# Mutating a helical minibinder against a DUF4325 protein

The surface that this binder covers on its target, a DUF4325 domain-containing protein from Bacillota, is almost entirely helical. At one end, a helix near the C-terminus presents a hydrophobic strip. The middle mixes a tyrosine with asparagines and glutamines, and the remainder offers a methionine, a threonine and positively charged side chains.

Target sequence: MNTVTLNIASLIGSPSALTREQGSIIYTQIIQNLNSGNKVILDFQDIESLITPFLNVSIGKLYETFNSSQLNTQLEIKNPPDGTNSKFQMVIANAKQYYFNKNAFTKAVEDVINNQ

Starting binder, 80 residues: MTKVEQILQKMYRELYEAVKKLKAEGKSKDEVNDAGFEIFLAALLELAKELRGMDPEKLIEIAFDIMLESLDQAMKEVDQ

Predicted starting complex, target first:
Amino acid sequence: MNTVTLNIASLIGSPSALTREQGSIIYTQIIQNLNSGNKVILDFQDIESLITPFLNVSIGKLYETFNSSQLNTQLEIKNPPDGTNSKFQMVIANAKQYYFNKNAFTKAVEDVINNQ
Amino acid sequence: MTKVEQILQKMYRELYEAVKKLKAEGKSKDEVNDAGFEIFLAALLELAKELRGMDPEKLIEIAFDIMLESLDQAMKEVDQ
């Protein structure tokens, strides 16, 4: 029942959140705290640049294992960089759909590769 | 230009036209995202044919990253 604030720029050591590898650092901290029953605040203070590969791993990937109800309650975004709100919304909406359909996507790709 | 590049350029053009059309019709963000997913799936299967040696899960992850950046960019360009 505790609240943990994760300062993104401090954790990745950069004002630029660009890579899947940086996203993995944040993802690991989030799941550790969610599994402990904590609320997590992601504080984007001092982040100047933010693109979808980072967001897909840090936030989008959470939808593989956590449902939307839990994440709406236990995960909060603070200080998003100016002009990025639609990017967060887009990443989240598409992550929900992606992970809901991931097995079907994998099967379709495998069918193409294996059967022509 | 490679076939992979051609597939990705086609995907971007289709995303741009879908965003432009659906926003002009007053459609919701959910309807735009659904259209984007249909375009993504078609492009993914074309990429799978060209990249048969790539691990399917990795191909899907990379293609999805590209699709989301393309969709974000298309939304910005349509709003200009």

All structures and binding effects described here were predicted by a model and are not experimental findings.

In the starting design, the binder's second helix laid F37, L41, L44 and L45 along the stretch of target from N94 to V112. Its third helix placed I60 and F64 against target Y98, and formed salt bridges from E61 and D65 to target R20 and from D72 to target K87. Every mutation below was made in the binder, and each variant was compared with the parent, meaning the best design up to that point.

## L44->W

Computed binding went down sharply with L44->W. The leucine, in the second helix, had rested against target V109, and with tryptophan the model found no reliable placement for the binder. The indole ring may have been too bulky to lie along the hydrophobic strip.

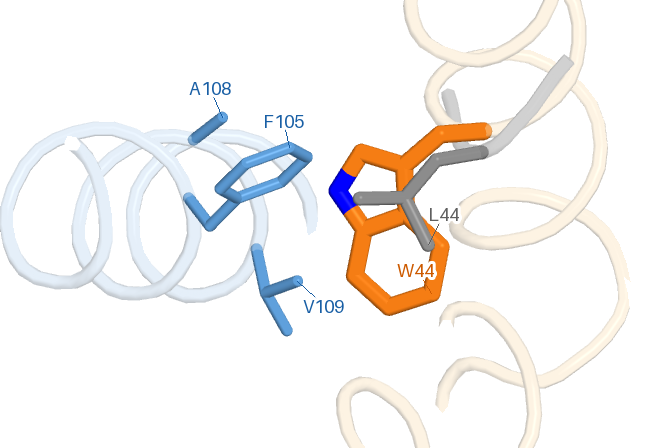
L44->W, with the old side chain in gray, the new one in orange and target F105, A108 and V109 in blue. Dashes in these pictures mark polar contacts in a single prediction; the description keeps to bonds found in a majority of the models.

## N33->Y/L45->W/I60->L

The variant N33->Y/L45->W/I60->L was predicted to bind much more weakly. In the parent, N33 grazed the target around A93, L45 lay against target A108, V109 and V112, and I60 reached target Y98, F105, T106 and V109. The variant's complex was too uncertain to interpret. Crowding by the new aromatic rings is plausible, but no single mutation can be blamed.

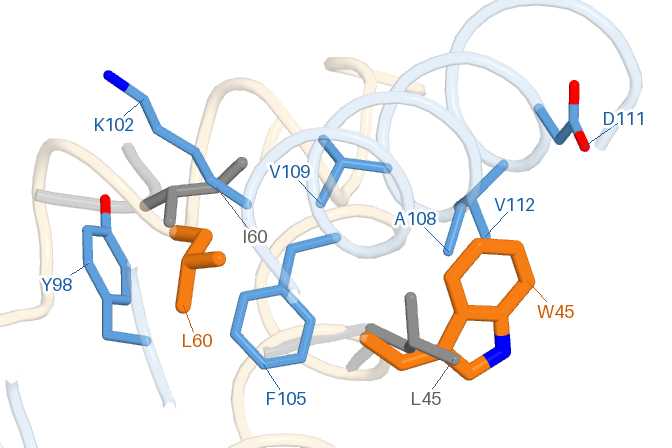
I60->L and L45->W, laid onto the parent's pose, with target residues including Y98, F105, V109 and V112.

## K29->D

K29->D left computed binding about the same, so the parent was retained. The lysine, early in the second helix, had made a hydrogen bond to target Q89, which the short aspartate only brushed. That bond apparently contributed little.

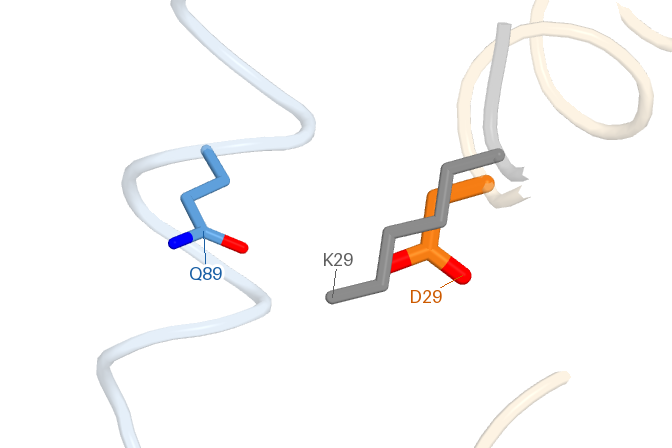
K29->D beside target Q89.

## R52->E

With R52->E, the design was expected to be a far weaker binder. From the loop between the second and third helices, arginine had hydrogen-bonded to the backbone of target V112 and I113 and leaned on target Q116. No dependable complex emerged with glutamate. A likely reason is that the exposed carbonyls at the end of a helix suit a positively charged donor and repel a carboxylate.

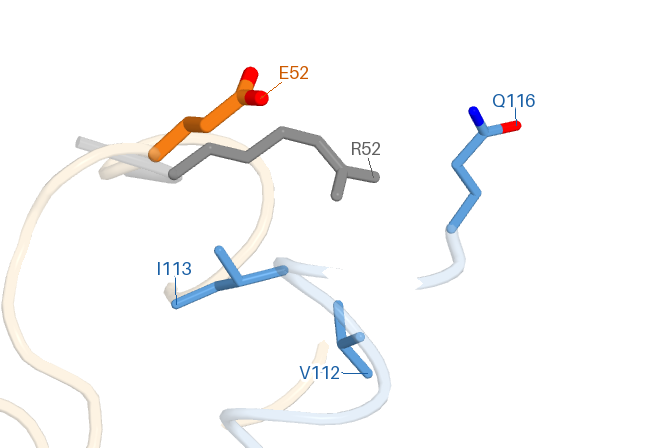
R52->E, overlaid on the parent's pose, with target V112, I113 and Q116.

## D34->S/F64->V/E69->Q

A large fall in computed binding followed D34->S/F64->V/E69->Q. Binder D34 had only skimmed target Q97, but F64 had sat against target N94 and Y98, and E69 had hydrogen-bonded to the backbone and side chain of target T52. The variant could not be placed with confidence. Losing the ring or the glutamate's charge could have mattered, though this variant did not separate the effects.

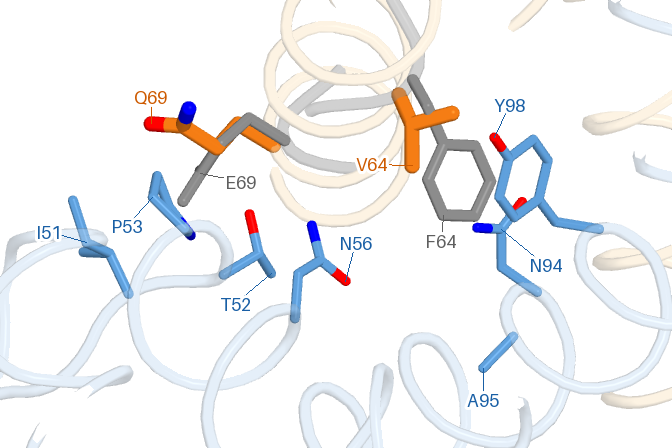
E69->Q and F64->V with target residues including T52, P53, N94 and Y98.

## K29->E

K29->E was predicted to bind more tightly, and it became the parent. Glutamate gave up the lysine's hydrogen bond and made only marginal contact with target Q89. Elsewhere, binder N33 gained contact with target A93, binder P56 shifted from target V109 to I113, and binder F37 and F40 lost some packing.

These contacts do not clearly explain the gain. Nor does charge reversal alone, since aspartate at the same position had made no appreciable difference.

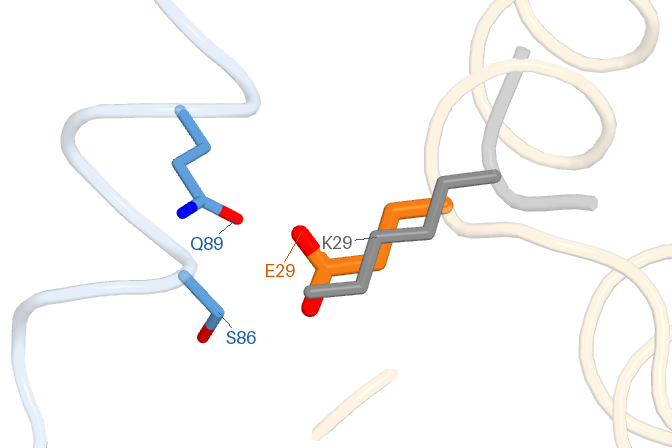
K29->E with target S86 and Q89.

## D34->N/L41->A/M67->Q

Computed binding dropped steeply for D34->N/L41->A/M67->Q. Each position nevertheless kept its partner: residue 34 still hydrogen-bonded to target Q97, residue 41 still met target F105, and residue 67 still grazed target N94. Alanine buries much less of an aromatic ring than leucine does, which is one possible cause, but the contacts leave the question open.

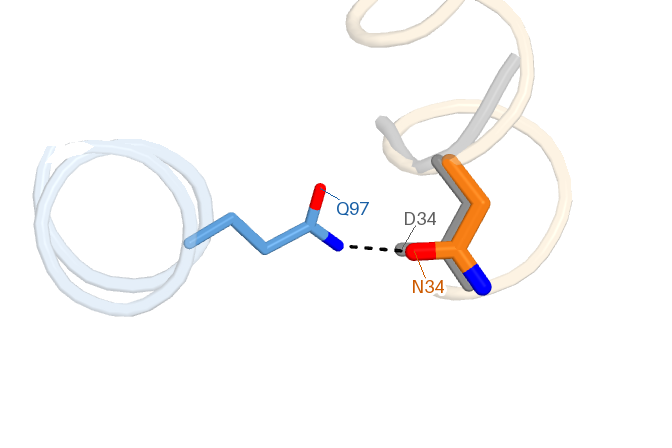
D34->N beside target Q97.

## D72->E

The D72->E variant was expected to be a weaker binder. Like aspartate, the glutamate in the third helix formed a salt bridge with target K87 and touched target M90. Among other shifts, binder L68 lost contact with target T52 and binder N33 with target A93. The extra methylene may have nudged the helices out of place, so keeping a salt bridge need not mean keeping the fit.

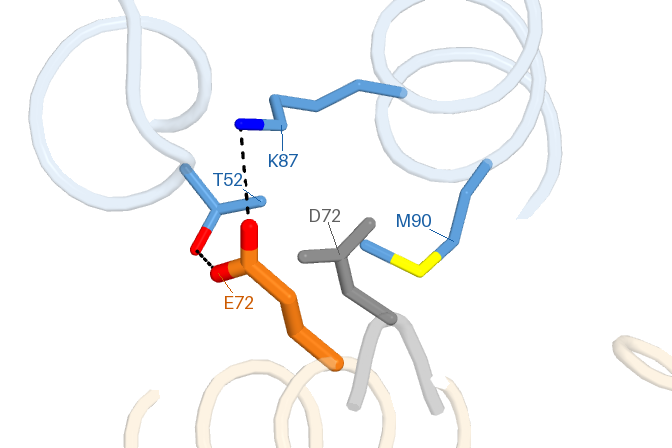
D72->E among target T52, K87 and M90.

## D34->A/E57->D/D72->L

For D34->A/E57->D/D72->L, the prediction was much weaker binding. Alanine could not reproduce the hydrogen bond from D34 to target Q97, nor leucine the salt bridge from D72 to target K87, while E57 had hardly reached target T106. The model gave no trustworthy complex, so the loss of those polar interactions is only a suspected cause.

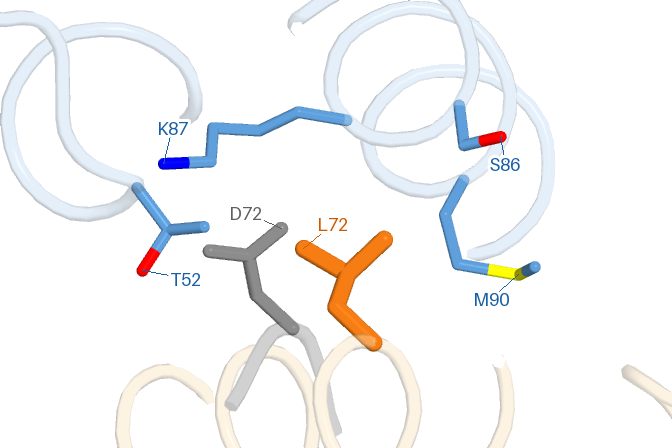
D72->L with target T52, S86, K87 and M90.

## F37->L

Computed binding was essentially unchanged by F37->L, which was not carried forward. From the middle of the second helix, phenylalanine had covered target Q97, Y98 and F105. Leucine let go of Y98 but kept the others, and binder F40 came into contact with target F105. An aromatic ring therefore seemed dispensable at this position.

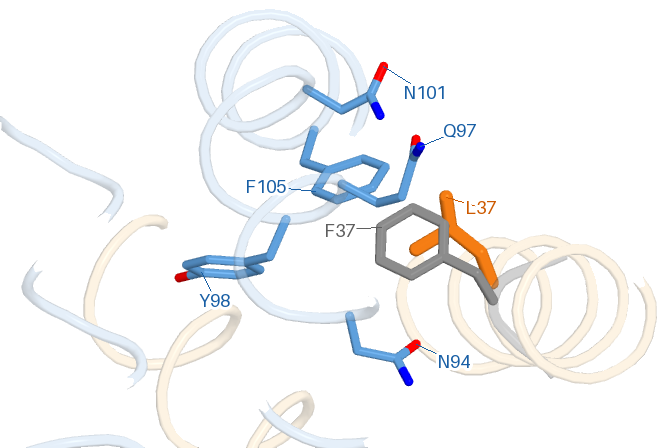
F37->L facing target N94, Q97, Y98, N101 and F105.

## I62->V/A63->S/M67->Y

Computed binding went up greatly with I62->V/A63->S/M67->Y, and this variant, which retained E29, became the parent. All three positions lie in the third helix. Residues 62 and 63 had no consistent contact with the target before or after. Where methionine had only brushed target N94, however, Y67 lay against it and formed a hydrogen bond. Binder E29, D30 and N33 also gained contacts with target Q89, the latter two through hydrogen bonds.

Tyrosine offers an amide both a flat ring and a polar hydroxyl, which makes it a plausible contributor. It was not tested alone, though, and V62 or S63 could have helped by changing how the binder's helices sat together.

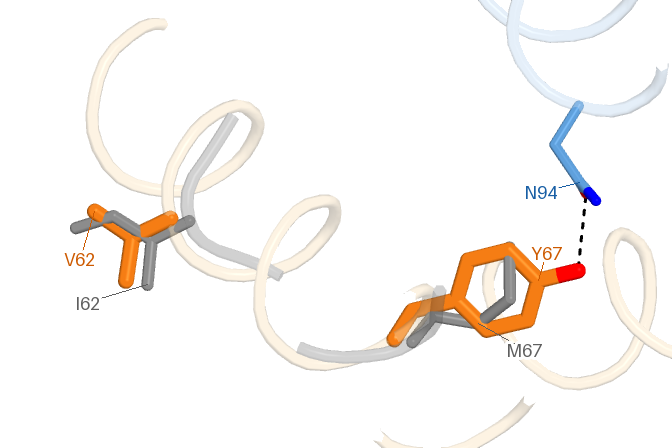
M67->Y and I62->V, shown with target N94.

## F37->I

The F37->I variant was predicted to bind more weakly. Isoleucine kept the phenylalanine's contact with target Q97 but reached neither Y98 nor F105, and the hydrogen bonds from binder D30 and N33 to target Q89 disappeared. Leucine had been tolerated in the previous parent, so shape probably mattered: isoleucine branches next to the backbone and carries less of its bulk outward.

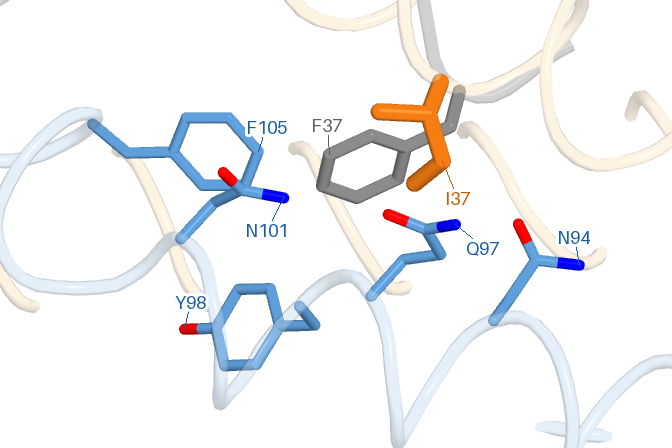
F37->I with target residues including Q97, Y98 and F105.

## F64->D

F64->D sent computed binding far down. In the third helix, the phenylalanine had nestled against target N56, N94 and Y98. Aspartate hydrogen-bonded to both asparagines but lost the tyrosine, and binder D30 and N33 lost hydrogen bonds to the target. The new polar contacts presumably could not repay the cost of removing a ring and putting a charge in the middle of the interface.

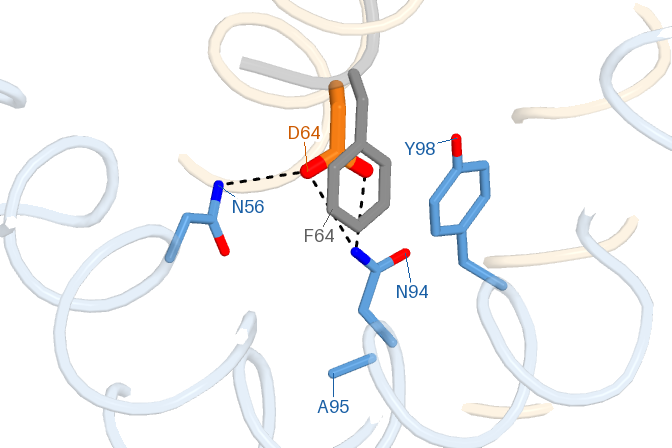
F64->D amid target N56, N94, A95 and Y98.

## F37->V

A much weaker binder was expected from F37->V. Valine touched only target Q97, giving up Y98 and F105, and binder E29, D30 and N33 lost their contacts with target Q89. It branches as isoleucine does and is smaller still, which supports the inference that position 37 needed hydrophobic bulk well out from the helix.

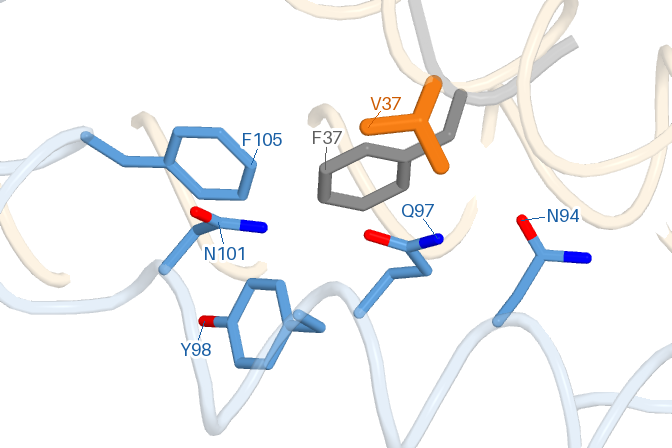
F37->V opposite target N94, Q97, Y98, N101 and F105.

## I60->N

The I60->N variant was predicted to bind about as well as the parent and was not kept. Isoleucine, early in the third helix, had contacted target Y98, F105, T106 and V109. Asparagine stayed against the aromatic rings, lost V109 and made a hydrogen bond to T106. That bond may have offset the losses, which included the contacts of binder F37 with target F105 and of binder E69 with the backbone of target T52.

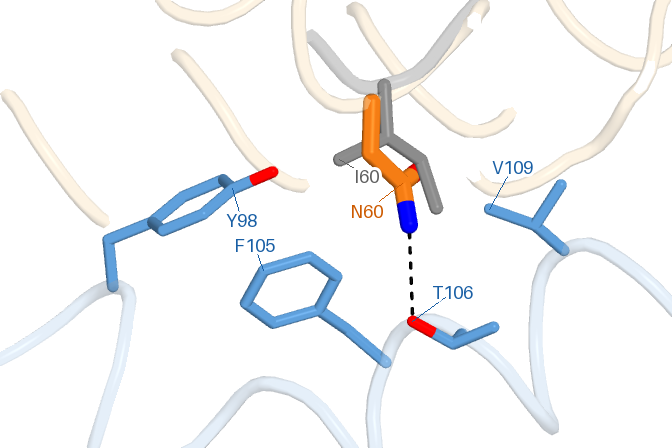
I60->N with target Y98, F105, T106 and V109.

## F64->Y

With F64->Y, computed binding held roughly steady, and the parent stayed in place. Tyrosine preserved the packing against target N56, N94 and Y98 and added hydrogen bonds to the backbone of target N94 and A95. Meanwhile, binder D30 and N33 lost theirs to target Q89. The ring seemed to do the main work, with the hydroxyl accommodated at no net gain.

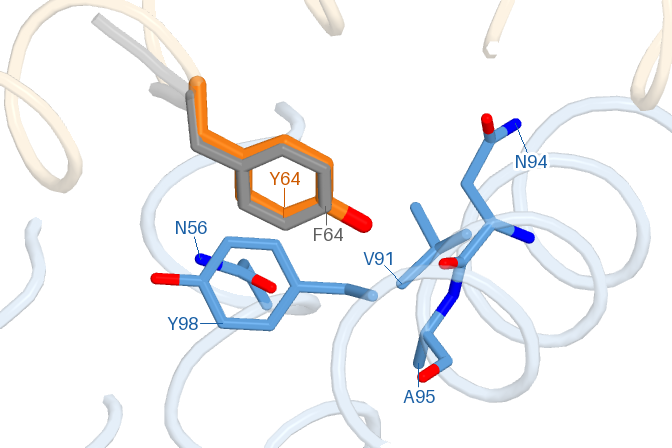
F64->Y among target N56, V91, N94, A95 and Y98.

## I60->N/L71->H/D72->E

Computed binding went down for I60->N/L71->H/D72->E. Binder N60 again hydrogen-bonded to target T106, but lost F105 as well as V109. Histidine kept the leucine's contact with target M90, and E72 kept the salt bridge to target K87 while trading M90 for T52. Since I60->N alone had been neutral and D72->E unfavorable in an earlier parent, the glutamate is a reasonable suspect, although the histidine was never tested separately.

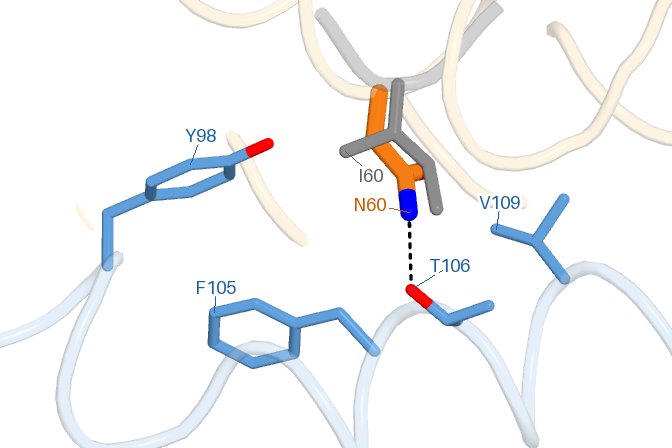
I60->N within the triple variant, with target Y98, F105, T106 and V109.

## F64->H

The F64->H variant was expected to be a weaker binder. Histidine remained against target Y98 and hydrogen-bonded to target N94, but lost the phenylalanine's contact with target N56. Binder E29, D30 and N33 also lost their hold on target Q89. Taken with the tyrosine and aspartate results, this suggests that the site preferred a large, mostly nonpolar ring to a smaller polar group.

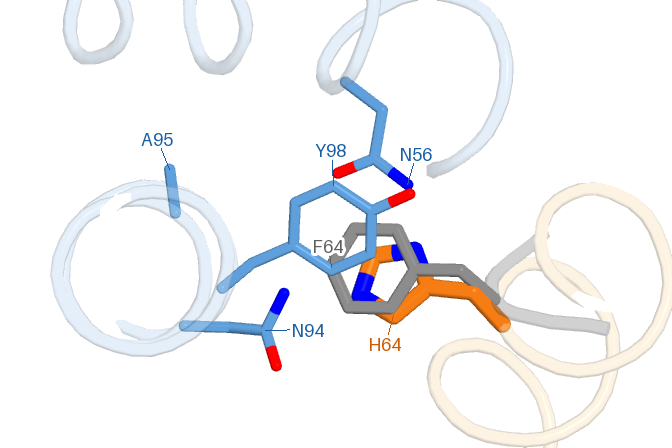
F64->H with target N56, N94, A95 and Y98.

## The final design: K29->E/I62->V/A63->S/M67->Y

The best design overall carried K29->E/I62->V/A63->S/M67->Y. It was predicted to bind far more tightly than the starting binder, and its interface was modelled with confidence.

Final sequence: MTKVEQILQKMYRELYEAVKKLKAEGKSEDEVNDAGFEIFLAALLELAKELRGMDPEKLIEVSFDIYLESLDQAMKEVDQ

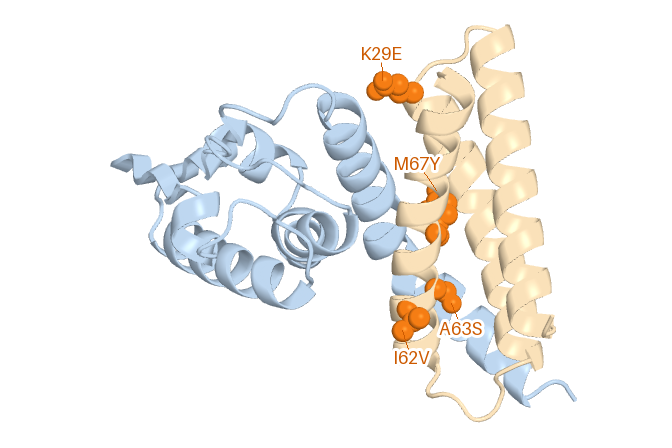
The whole final complex, with the target in pale blue, the binder in pale orange and the side chains that differ from the start as orange spheres.

## What this target wants from a binder

At the center of the site, the predictions favor phenylalanine or tyrosine at binder position 64, against target N56, N94 and Y98, and phenylalanine or leucine at position 37, reaching toward target Q97 and F105. They also favor binder Y67 against target N94, in the company of V62 and S63. Position 60 accepted either isoleucine or asparagine.

Along the hydrophobic strip, they favor keeping binder leucines 41, 44 and 45, with the clearest evidence at 44, and binder R52 as a donor to the target's backbone. On the polar side, they favor glutamate at binder position 29, near target Q89, and aspartate at 72, paired with target K87. The salt bridges from binder E61 and D65 to target R20 were present in both the starting and final designs, but were not probed by mutation.

The changes to avoid, by these predictions, are isoleucine or valine at 37, tryptophan at 44, glutamate at 52 or 72, and aspartate or histidine at 64, where new hydrogen bonds did not appear to make up for lost packing.